Edits to a nanobody against a Methanosphaera pseudomurein-binding protein

The starting design is a 121-residue nanobody that sets its three binding loops, CDR1, CDR2 and CDR3, against a mostly helical face of a pseudomurein-binding protein from Methanosphaera. Nothing here is measured: every structure and every outcome is computed.

Target sequence: MKIKKEVKKELTKEEYSDFIKKVISINEKQKSMPSYVMIDDVKIYKNEYIEAIENVNKFILENGRHPETITIYVKRRRK

Starting design: EVQLLESGGGLVQPGGSLRLSCAASGFSFSFIVMSWVRQAPGKGPEWVSGITGLGSATYYADSVKGRFTISRDNSKNTLYLQMNSLRAEDTAVYYCARLTYGLDYFYIDYRGQGTLVTVSS

This is the structural model for those sequences.
């Protein structure tokens, strides 16, 4: 496997906590996941934010604490 | 409204197996860390197992590693716990739980009635 991961955005704890709450709130109101969310004029597509959320959850389960930062990677191949 | 409905408990002999289920509704199940928590008579709650929203990683308390398997089916909004090689000390009410978090904290939110597992020789 030789996929280079391109960074789309790096988020602090406050930033990703707000972004996760936003995604969840939209999903609960609309009964569907948003196709993207905006962070500082950058579109974060569904496959990108789901992976980022999964990585936060892994960190929490492994370490018993929130990560200080997370990285959102570009995912170009899916529509 | 968030609902968690556990089922699958029962009476089983040591060495036996059970499969627990949890039907979830009222929240974005596929995003959310899910866990199993158990409470034995006269004791405080004990975290048993956890699974990430997509199921890419699973985690277990040392007391159940190798015997229990957590899984989820996001198309059915259902969480599972396969329990094998059961022991008397596994006797407890088992609760389905979701991870709830704020900025600098998280806690395990369980609100169902639970399902009783009794392991008795």
């Amino acid at each position: 496997m030789k996929i280079k991961k391109e960074v789309k955005k790096e988020l602090t704890k406050e930033e990703y906590s707000d972004f996760i709450k936003k995604v969840i709130s939209i999903n609960e109101k609309q009964k569907s996941m948003p196709s993207y969310v905006m962070i500082d004029d950058v579109k974060i597509y569904k496959n990108e934010y789901i992976e980022a959320i999964e990585n936060v959850n892994k960190f929490i389960l492994e370490n018993g604490r929130h990560p200080e930062t997370i990285t959102i990677y570009v995912k170009r191949r899916r529509k | 409204e968030v609902q968690l409905l556990e089922s699958g408990g029962g009476l089983v002999q040591p060495g036996g197996s059970l499969r627990l289920s949890c039907a979830a509704s009222g929240f974005s199940f596929s995003f959310i860390v899910m866990s199993w928590v158990r409470q034995a008579p006269g004791k405080g709650p004990e975290w048993v197992s956890g699974i990430t929203g997509l199921g890419s990683a699973t985690y277990y308390a040392d007391s159940v590693k190798g015997r229990f398997t957590i899984s989820r089916d996001n198309s059915k909004n259902t969480l599972y716990l396969q329990m094998n090689s059961l022991r008397a000390e596994d006797t407890a009410v088992y609760y389905c739980a979701r991870l709830t978090y704020g900025l600098d904290y998280f806690y395990i939110d369980y609100r169902g009635q639970g399902t009783l597992v009794t392991v008795s020789s």

Numbering runs sequentially along each chain, without an antibody scheme, and residues belong to the binder unless marked as the target's. In CDR1, Phe31 lies on a largely nonpolar patch that includes target Ile24 and Met33. CDR2 gathers hydrogen bonds around target Glu54, while CDR3 reaches target Ile20, Ile60 and His66. Each mutant is made from the running best and compared with it, and its edits carry forward only if it does better.

1. Problem: What does threonine in place of Ala57 do in CDR2? Solution: The predicted effect is strongly negative. Alanine rests against target Lys58, and with threonine the model finds no reliable placement for the binder. A branched side chain may be too bulky for this spot.

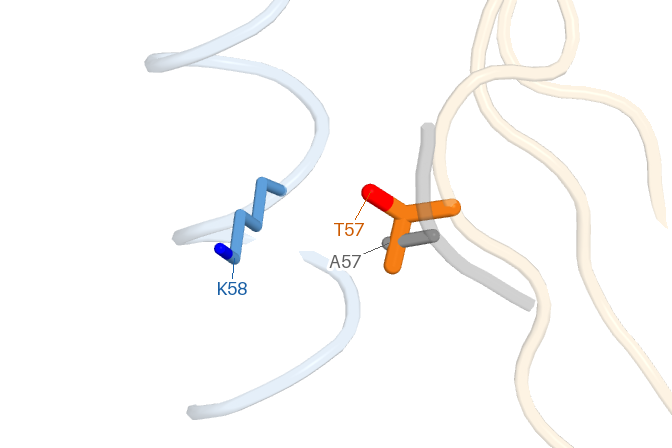
Threonine in place of Ala57 beside target Lys58, with the old side chain gray, the new one orange and target residues blue. These views use one predicted model apiece and draw its polar contacts as dashes; the description keeps to bonds found in a majority of the models.

2. Problem: How does the binder fare with tyrosine in place of Val33 in CDR1 and arginine in place of Leu54 in CDR2? Solution: It is a far poorer predicted binder. Val33 sits against target Asn57 and Leu61, and Leu54 against target Ile50 and Glu54, but the mutant has no dependable pose. Either larger side chain could crowd the interface, and their effects cannot be separated.

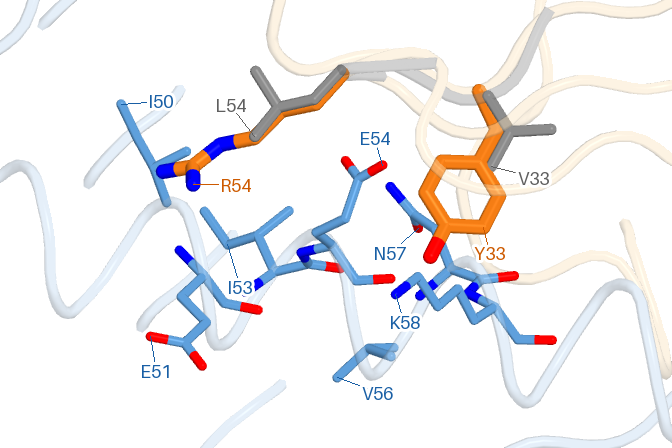
Tyrosine in place of Val33 and arginine in place of Leu54, laid onto the earlier pose near target Ile50, Glu54 and Asn57.

3. Problem: What follows from tyrosine in place of Thr52 in CDR2? Solution: The calculation heavily disfavors it. Threonine hydrogen-bonds to target Glu54 while fitting against target Asn57 and Lys58. No convincing complex forms with tyrosine, whose ring probably needs more room and holds its hydroxyl too far out to make the same bond.

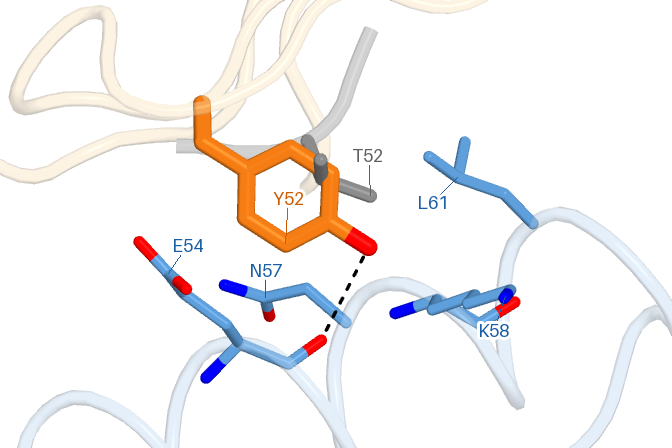
Tyrosine in place of Thr52, with target Glu54, Asn57, Lys58 and Leu61.

4. Problem: Does asparagine in place of Phe27 in CDR1 make a difference? Solution: Predicted binding is about the same. Phenylalanine only grazes target Glu28, while the new residue makes a backbone hydrogen bond to target Asn27. There seems to be little packing to lose, and the bond brings no clear gain, so Phe27 stays.

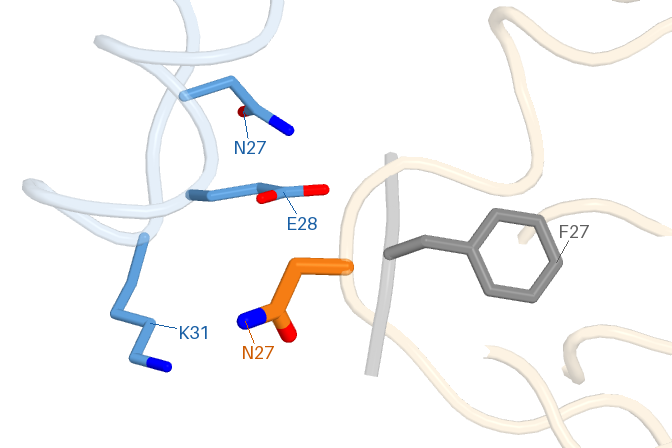
Asparagine in place of Phe27, near target Asn27, Glu28 and Lys31.

5. Problem: What comes of valine in place of Ala57 in CDR2 together with tyrosine in place of Phe106 in CDR3? Solution: The mutant is less likely to bind, by the model. Ala57 meets target Lys58, and Phe106 lies on target Ile60 and the loop at target Gly64 to His66; after the edits, the pose is uncertain. Valine is branched like the threonine tried earlier, which suggests crowding again, though the tyrosine may also contribute.

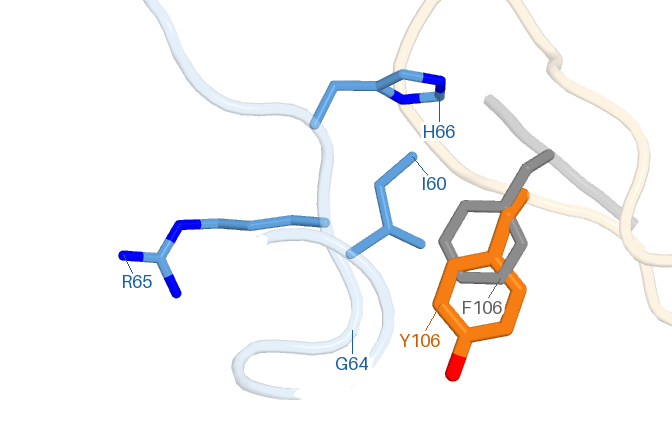
Tyrosine in place of Phe106, with target Ile60, Gly64, Arg65 and His66.

6. Problem: How does serine in place of Val33 in CDR1 compare? Solution: The predicted effect is neutral, and valine stays. Serine touches target Asn57 and Leu61 just as valine does. A small side chain appears to suffice here, whether polar or nonpolar.

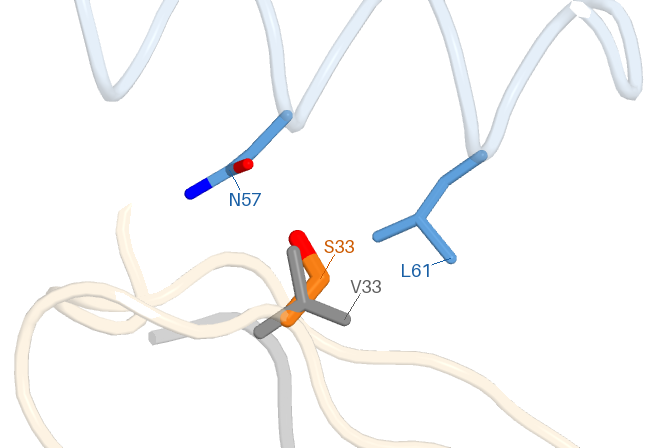
Serine in place of Val33, beside target Asn57 and Leu61.

7. Problem: What happens with serine in place of Leu54 in CDR2 and leucine in place of Tyr101 in CDR3? Solution: The pair is predicted to weaken binding. Serine adds a hydrogen bond to target Glu54 but gives up target Ile50. Leu101 loses the tyrosine's contact with target Ile20 and only skims the surface, while Phe106 leaves target Gly64. Lost nonpolar packing at either edited site could explain the result.

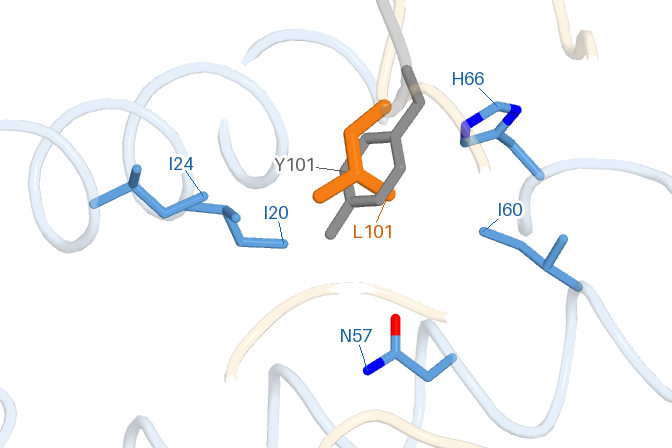
Leucine in place of Tyr101, with target Ile20, Ile24, Asn57, Ile60 and His66.

8. Problem: What is the effect of aspartate in place of Ser56 in CDR2? Solution: By the model, binding becomes much less likely. Serine hydrogen-bonds to target Glu54 through both backbone and side chain, and the mutant cannot be placed with confidence. Aspartate removes a hydroxyl donor and brings a negative charge toward the glutamate, so repulsion is a plausible cause.

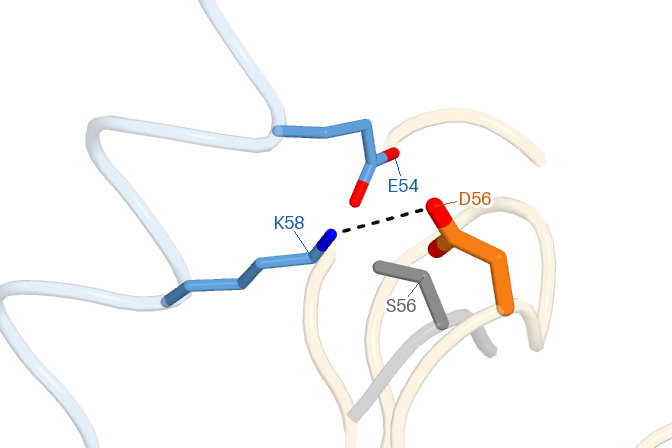
Aspartate in place of Ser56, near target Glu54 and Lys58.

9. Problem: How does the design respond to glycine in place of Tyr105 in CDR3? Solution: The predicted effect is positive, and this becomes the running best. Tyrosine only brushes target His66, and glycine's contacts are also faint. Elsewhere, framework Trp47 and Thr52 reach target Leu61 and Gly55 gains a backbone hydrogen bond to target Glu54, while Tyr59 lets go of target Leu61 and Glu62. A smaller, more flexible residue may let the whole binder settle differently.

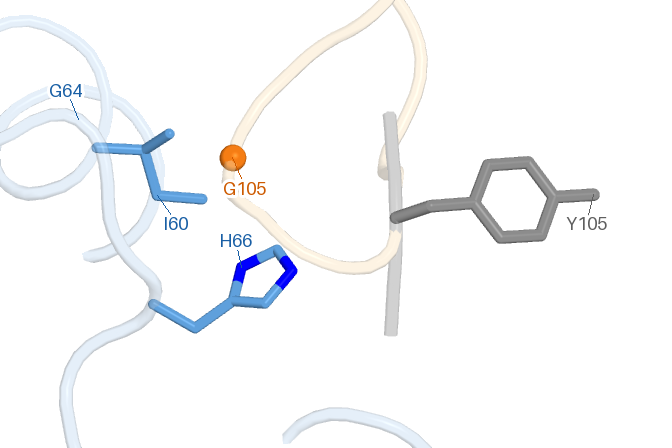
Glycine in place of Tyr105, with the old binder laid onto the new pose near target Ile60, Gly64 and His66.

10. Problem: What do leucine in place of Phe31 and phenylalanine in place of Ile32 do in CDR1? Solution: The calculation favors the pair, and both carry forward. Phe31 now touches target Ile24, Asn27 and Met33, of which leucine keeps only the methionine. Position 32 has no steady contact before or after. The contacts do not explain the gain, and neither edit can be credited alone.

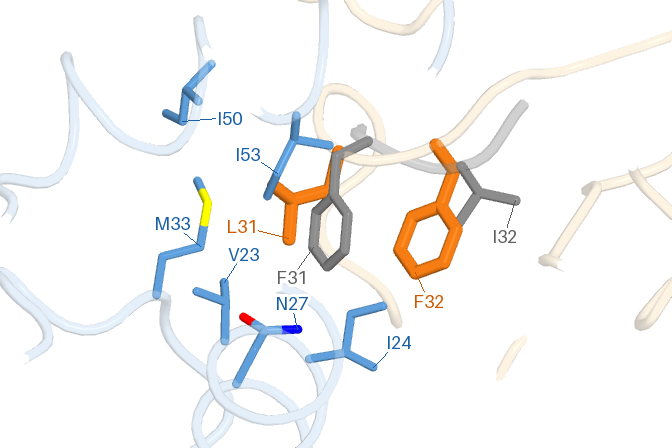
Leucine in place of Phe31 and phenylalanine in place of Ile32, near target Ile24, Asn27 and Met33.

11. Problem: What results from valine in place of Thr52 in CDR2 plus tyrosine in place of Phe106 in CDR3? Solution: Binding is predicted to weaken sharply. Valine has threonine's shape but no hydroxyl, and the hydrogen bond to target Glu54 disappears, as does that of Gly55. Tyr106 keeps target Ile60 but loses target Asn57 and Leu61, which Phe106 now touches. Regained contacts at Leu31 and Tyr59 do not compensate. The missing hydroxyl is a reasonable suspect, but neither edit is tested alone.

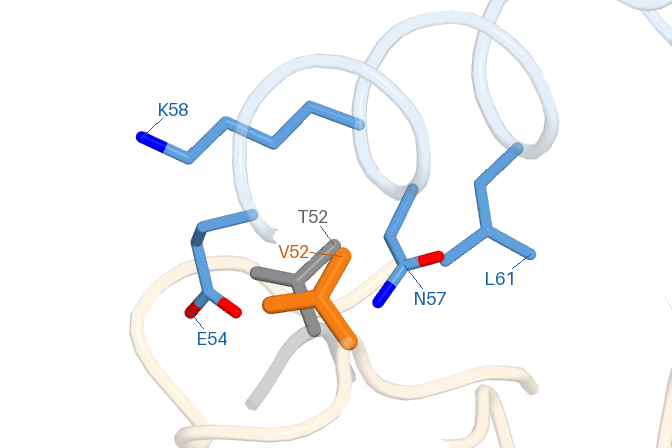
Valine in place of Thr52, with target Glu54, Asn57, Lys58 and Leu61.

12. Problem: How does alanine in place of Ser28 in CDR1 fare? Solution: The mutant is a better predicted binder and becomes the running best. Alanine gives up serine's hydrogen bond to target Asn27 but stays against target Met33. Leu31 gains a backbone hydrogen bond to target Asn57, and Tyr59 returns to target Leu61. A methyl group may suit the methionine, and the lost bond may be worth little in competition with water.

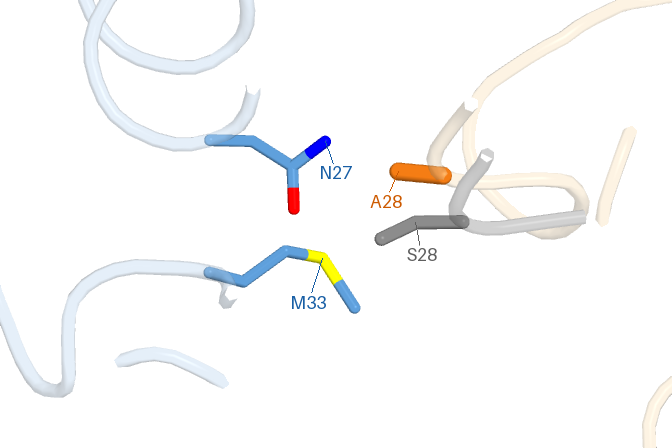
Alanine in place of Ser28, beside target Asn27 and Met33.

13. Problem: What does lysine in place of Tyr107 do in CDR3? Solution: The prediction hardly moves, so tyrosine stays. Neither residue holds a steady contact with the target, which probably explains why a ring can be exchanged for a charge.

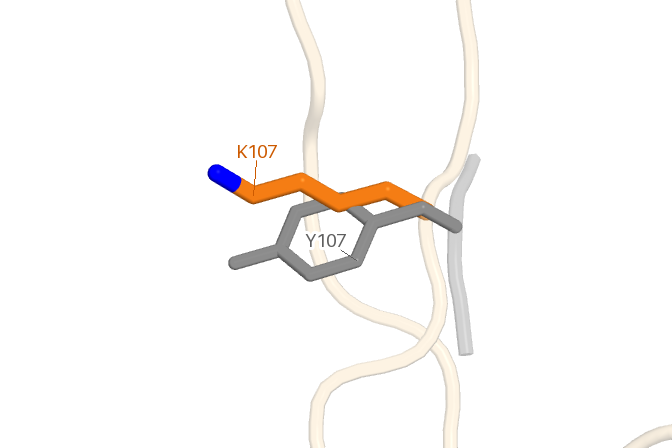
Lysine in place of Tyr107, with no target residue close enough to draw.

14. Problem: What about tyrosine in place of Leu103, also in CDR3? Solution: The calculation has no clear preference, and leucine remains. Both side chains merely brush target Lys13 and His66, so the ring apparently finds no additional surface to cover.

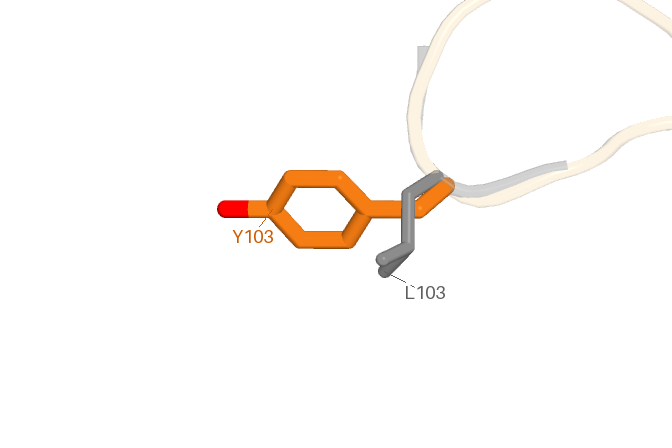
Tyrosine in place of Leu103, with no target residue in drawing range.

15. Problem: How does tyrosine in place of Gly102 in CDR3 affect the design? Solution: Predicted binding is essentially level, and glycine is retained. Its backbone hydrogen bond to target His66 gives way to a glancing contact, while Asp104 gains a backbone-to-backbone bond with target Arg65. The changes may offset each other.

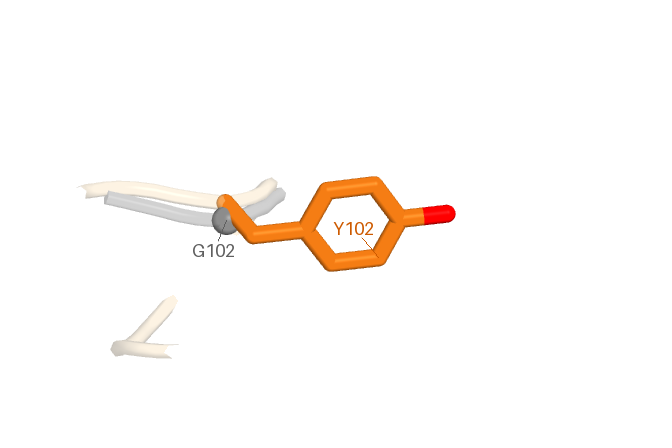
Tyrosine in place of Gly102, with no target residue near enough to show.

16. Problem: What follows from isoleucine in place of Ser30 in CDR1? Solution: It is predicted to strengthen binding and joins the running best. Serine scarcely reaches target Met33, whereas isoleucine nestles against both target Met33 and Ile50. The larger nonpolar side chain likely buries hydrophobic surface that serine leaves open.

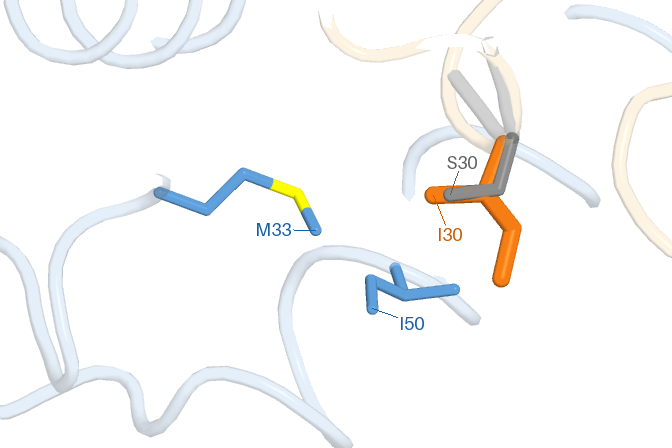
Isoleucine in place of Ser30, with target Met33 and Ile50.

17. Problem: What happens in CDR2 with aspartate in place of Gly53 and arginine in place of Leu54? Solution: The pair is disfavored by the calculation. Arginine keeps leucine's contacts, reaches target Glu51 and forms a salt bridge with target Glu54. Aspartate hydrogen-bonds to target Asn57, but glycine's backbone bond to target Glu54 is lost, as is that of Leu31 to target Asn57. Those backbone bonds may matter more than the additions, though the edits cannot be judged separately.

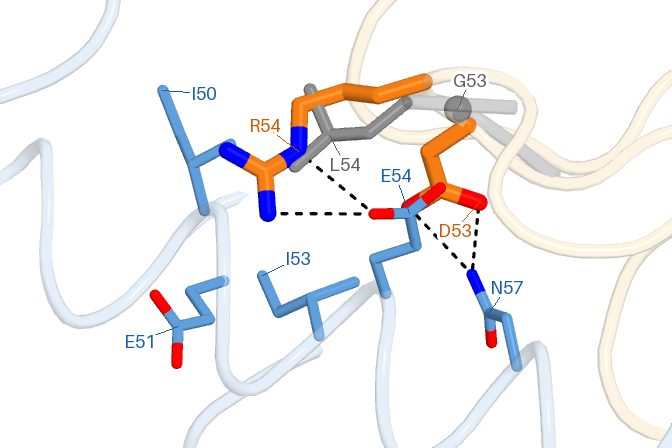
Aspartate in place of Gly53 and arginine in place of Leu54, near target Ile50, Glu51, Glu54 and Asn57.

18. Problem: How does methionine in place of Phe106 in CDR3 compare? Solution: The mutant is about as likely to bind, by the model, so phenylalanine stays. Methionine keeps target Ile60 and Leu61 but loses target Asn57. Other contacts shuffle, with Tyr59 gaining target Glu62 as Ala57 loses it. A flexible nonpolar chain seems able to stand in for the ring.

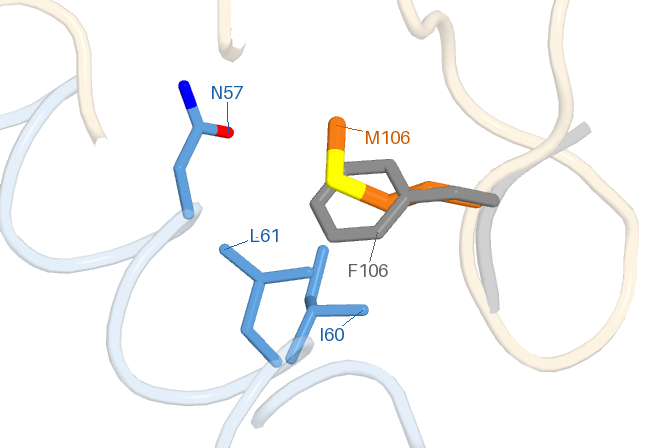
Methionine in place of Phe106, with target Asn57, Ile60 and Leu61.

The overall best is mutant 16, a far better predicted binder than the start, with a confidently modelled interface. It carries alanine in place of Ser28, isoleucine in place of Ser30, leucine in place of Phe31, phenylalanine in place of Ile32 and glycine in place of Tyr105.

Final design: EVQLLESGGGLVQPGGSLRLSCAASGFAFILFVMSWVRQAPGKGPEWVSGITGLGSATYYADSVKGRFTISRDNSKNTLYLQMNSLRAEDTAVYYCARLTYGLDGFYIDYRGQGTLVTVSS

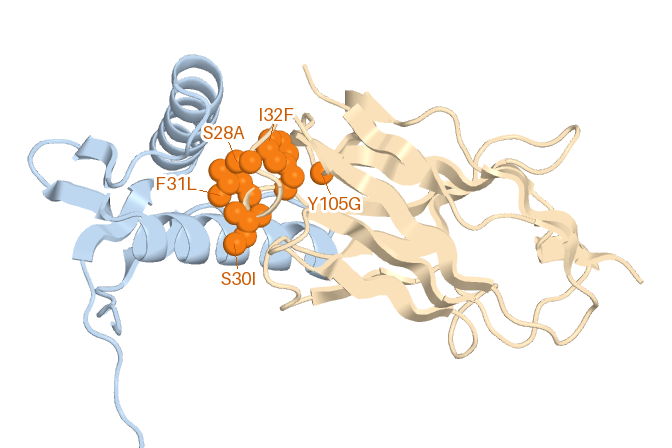
The whole final complex, with the target pale blue, the binder pale orange and the side chains that differ from the start as orange spheres.

The predictions favor a binder whose CDR2 surrounds target Glu54 with hydrogen bonds, from the hydroxyls of Thr52 and Ser56 and the backbone of Gly53 through Ser56, with a small alanine at position 57. Around this polar center they favor nonpolar packing: Ala28, Ile30 and Leu31 on target Met33, Ile30 and Leu54 on target Ile50, and, in the final model, Phe32 on target Ile24. In CDR3, they support keeping Tyr101 against target Ile20, glycine at position 105, and phenylalanine or methionine at position 106 against target Ile60 and Leu61.

Binder positions 27, 33, 102, 103 and 107 each tolerate the single edit tried. The clearest things to avoid, by the model, are a large ring at position 52, a negative charge at 56 and a branched side chain at 57. Valine at 52, tyrosine at 33 or 106, and replacements for Gly53, Leu54 or Tyr101 also deserve caution, although that evidence comes only from paired edits.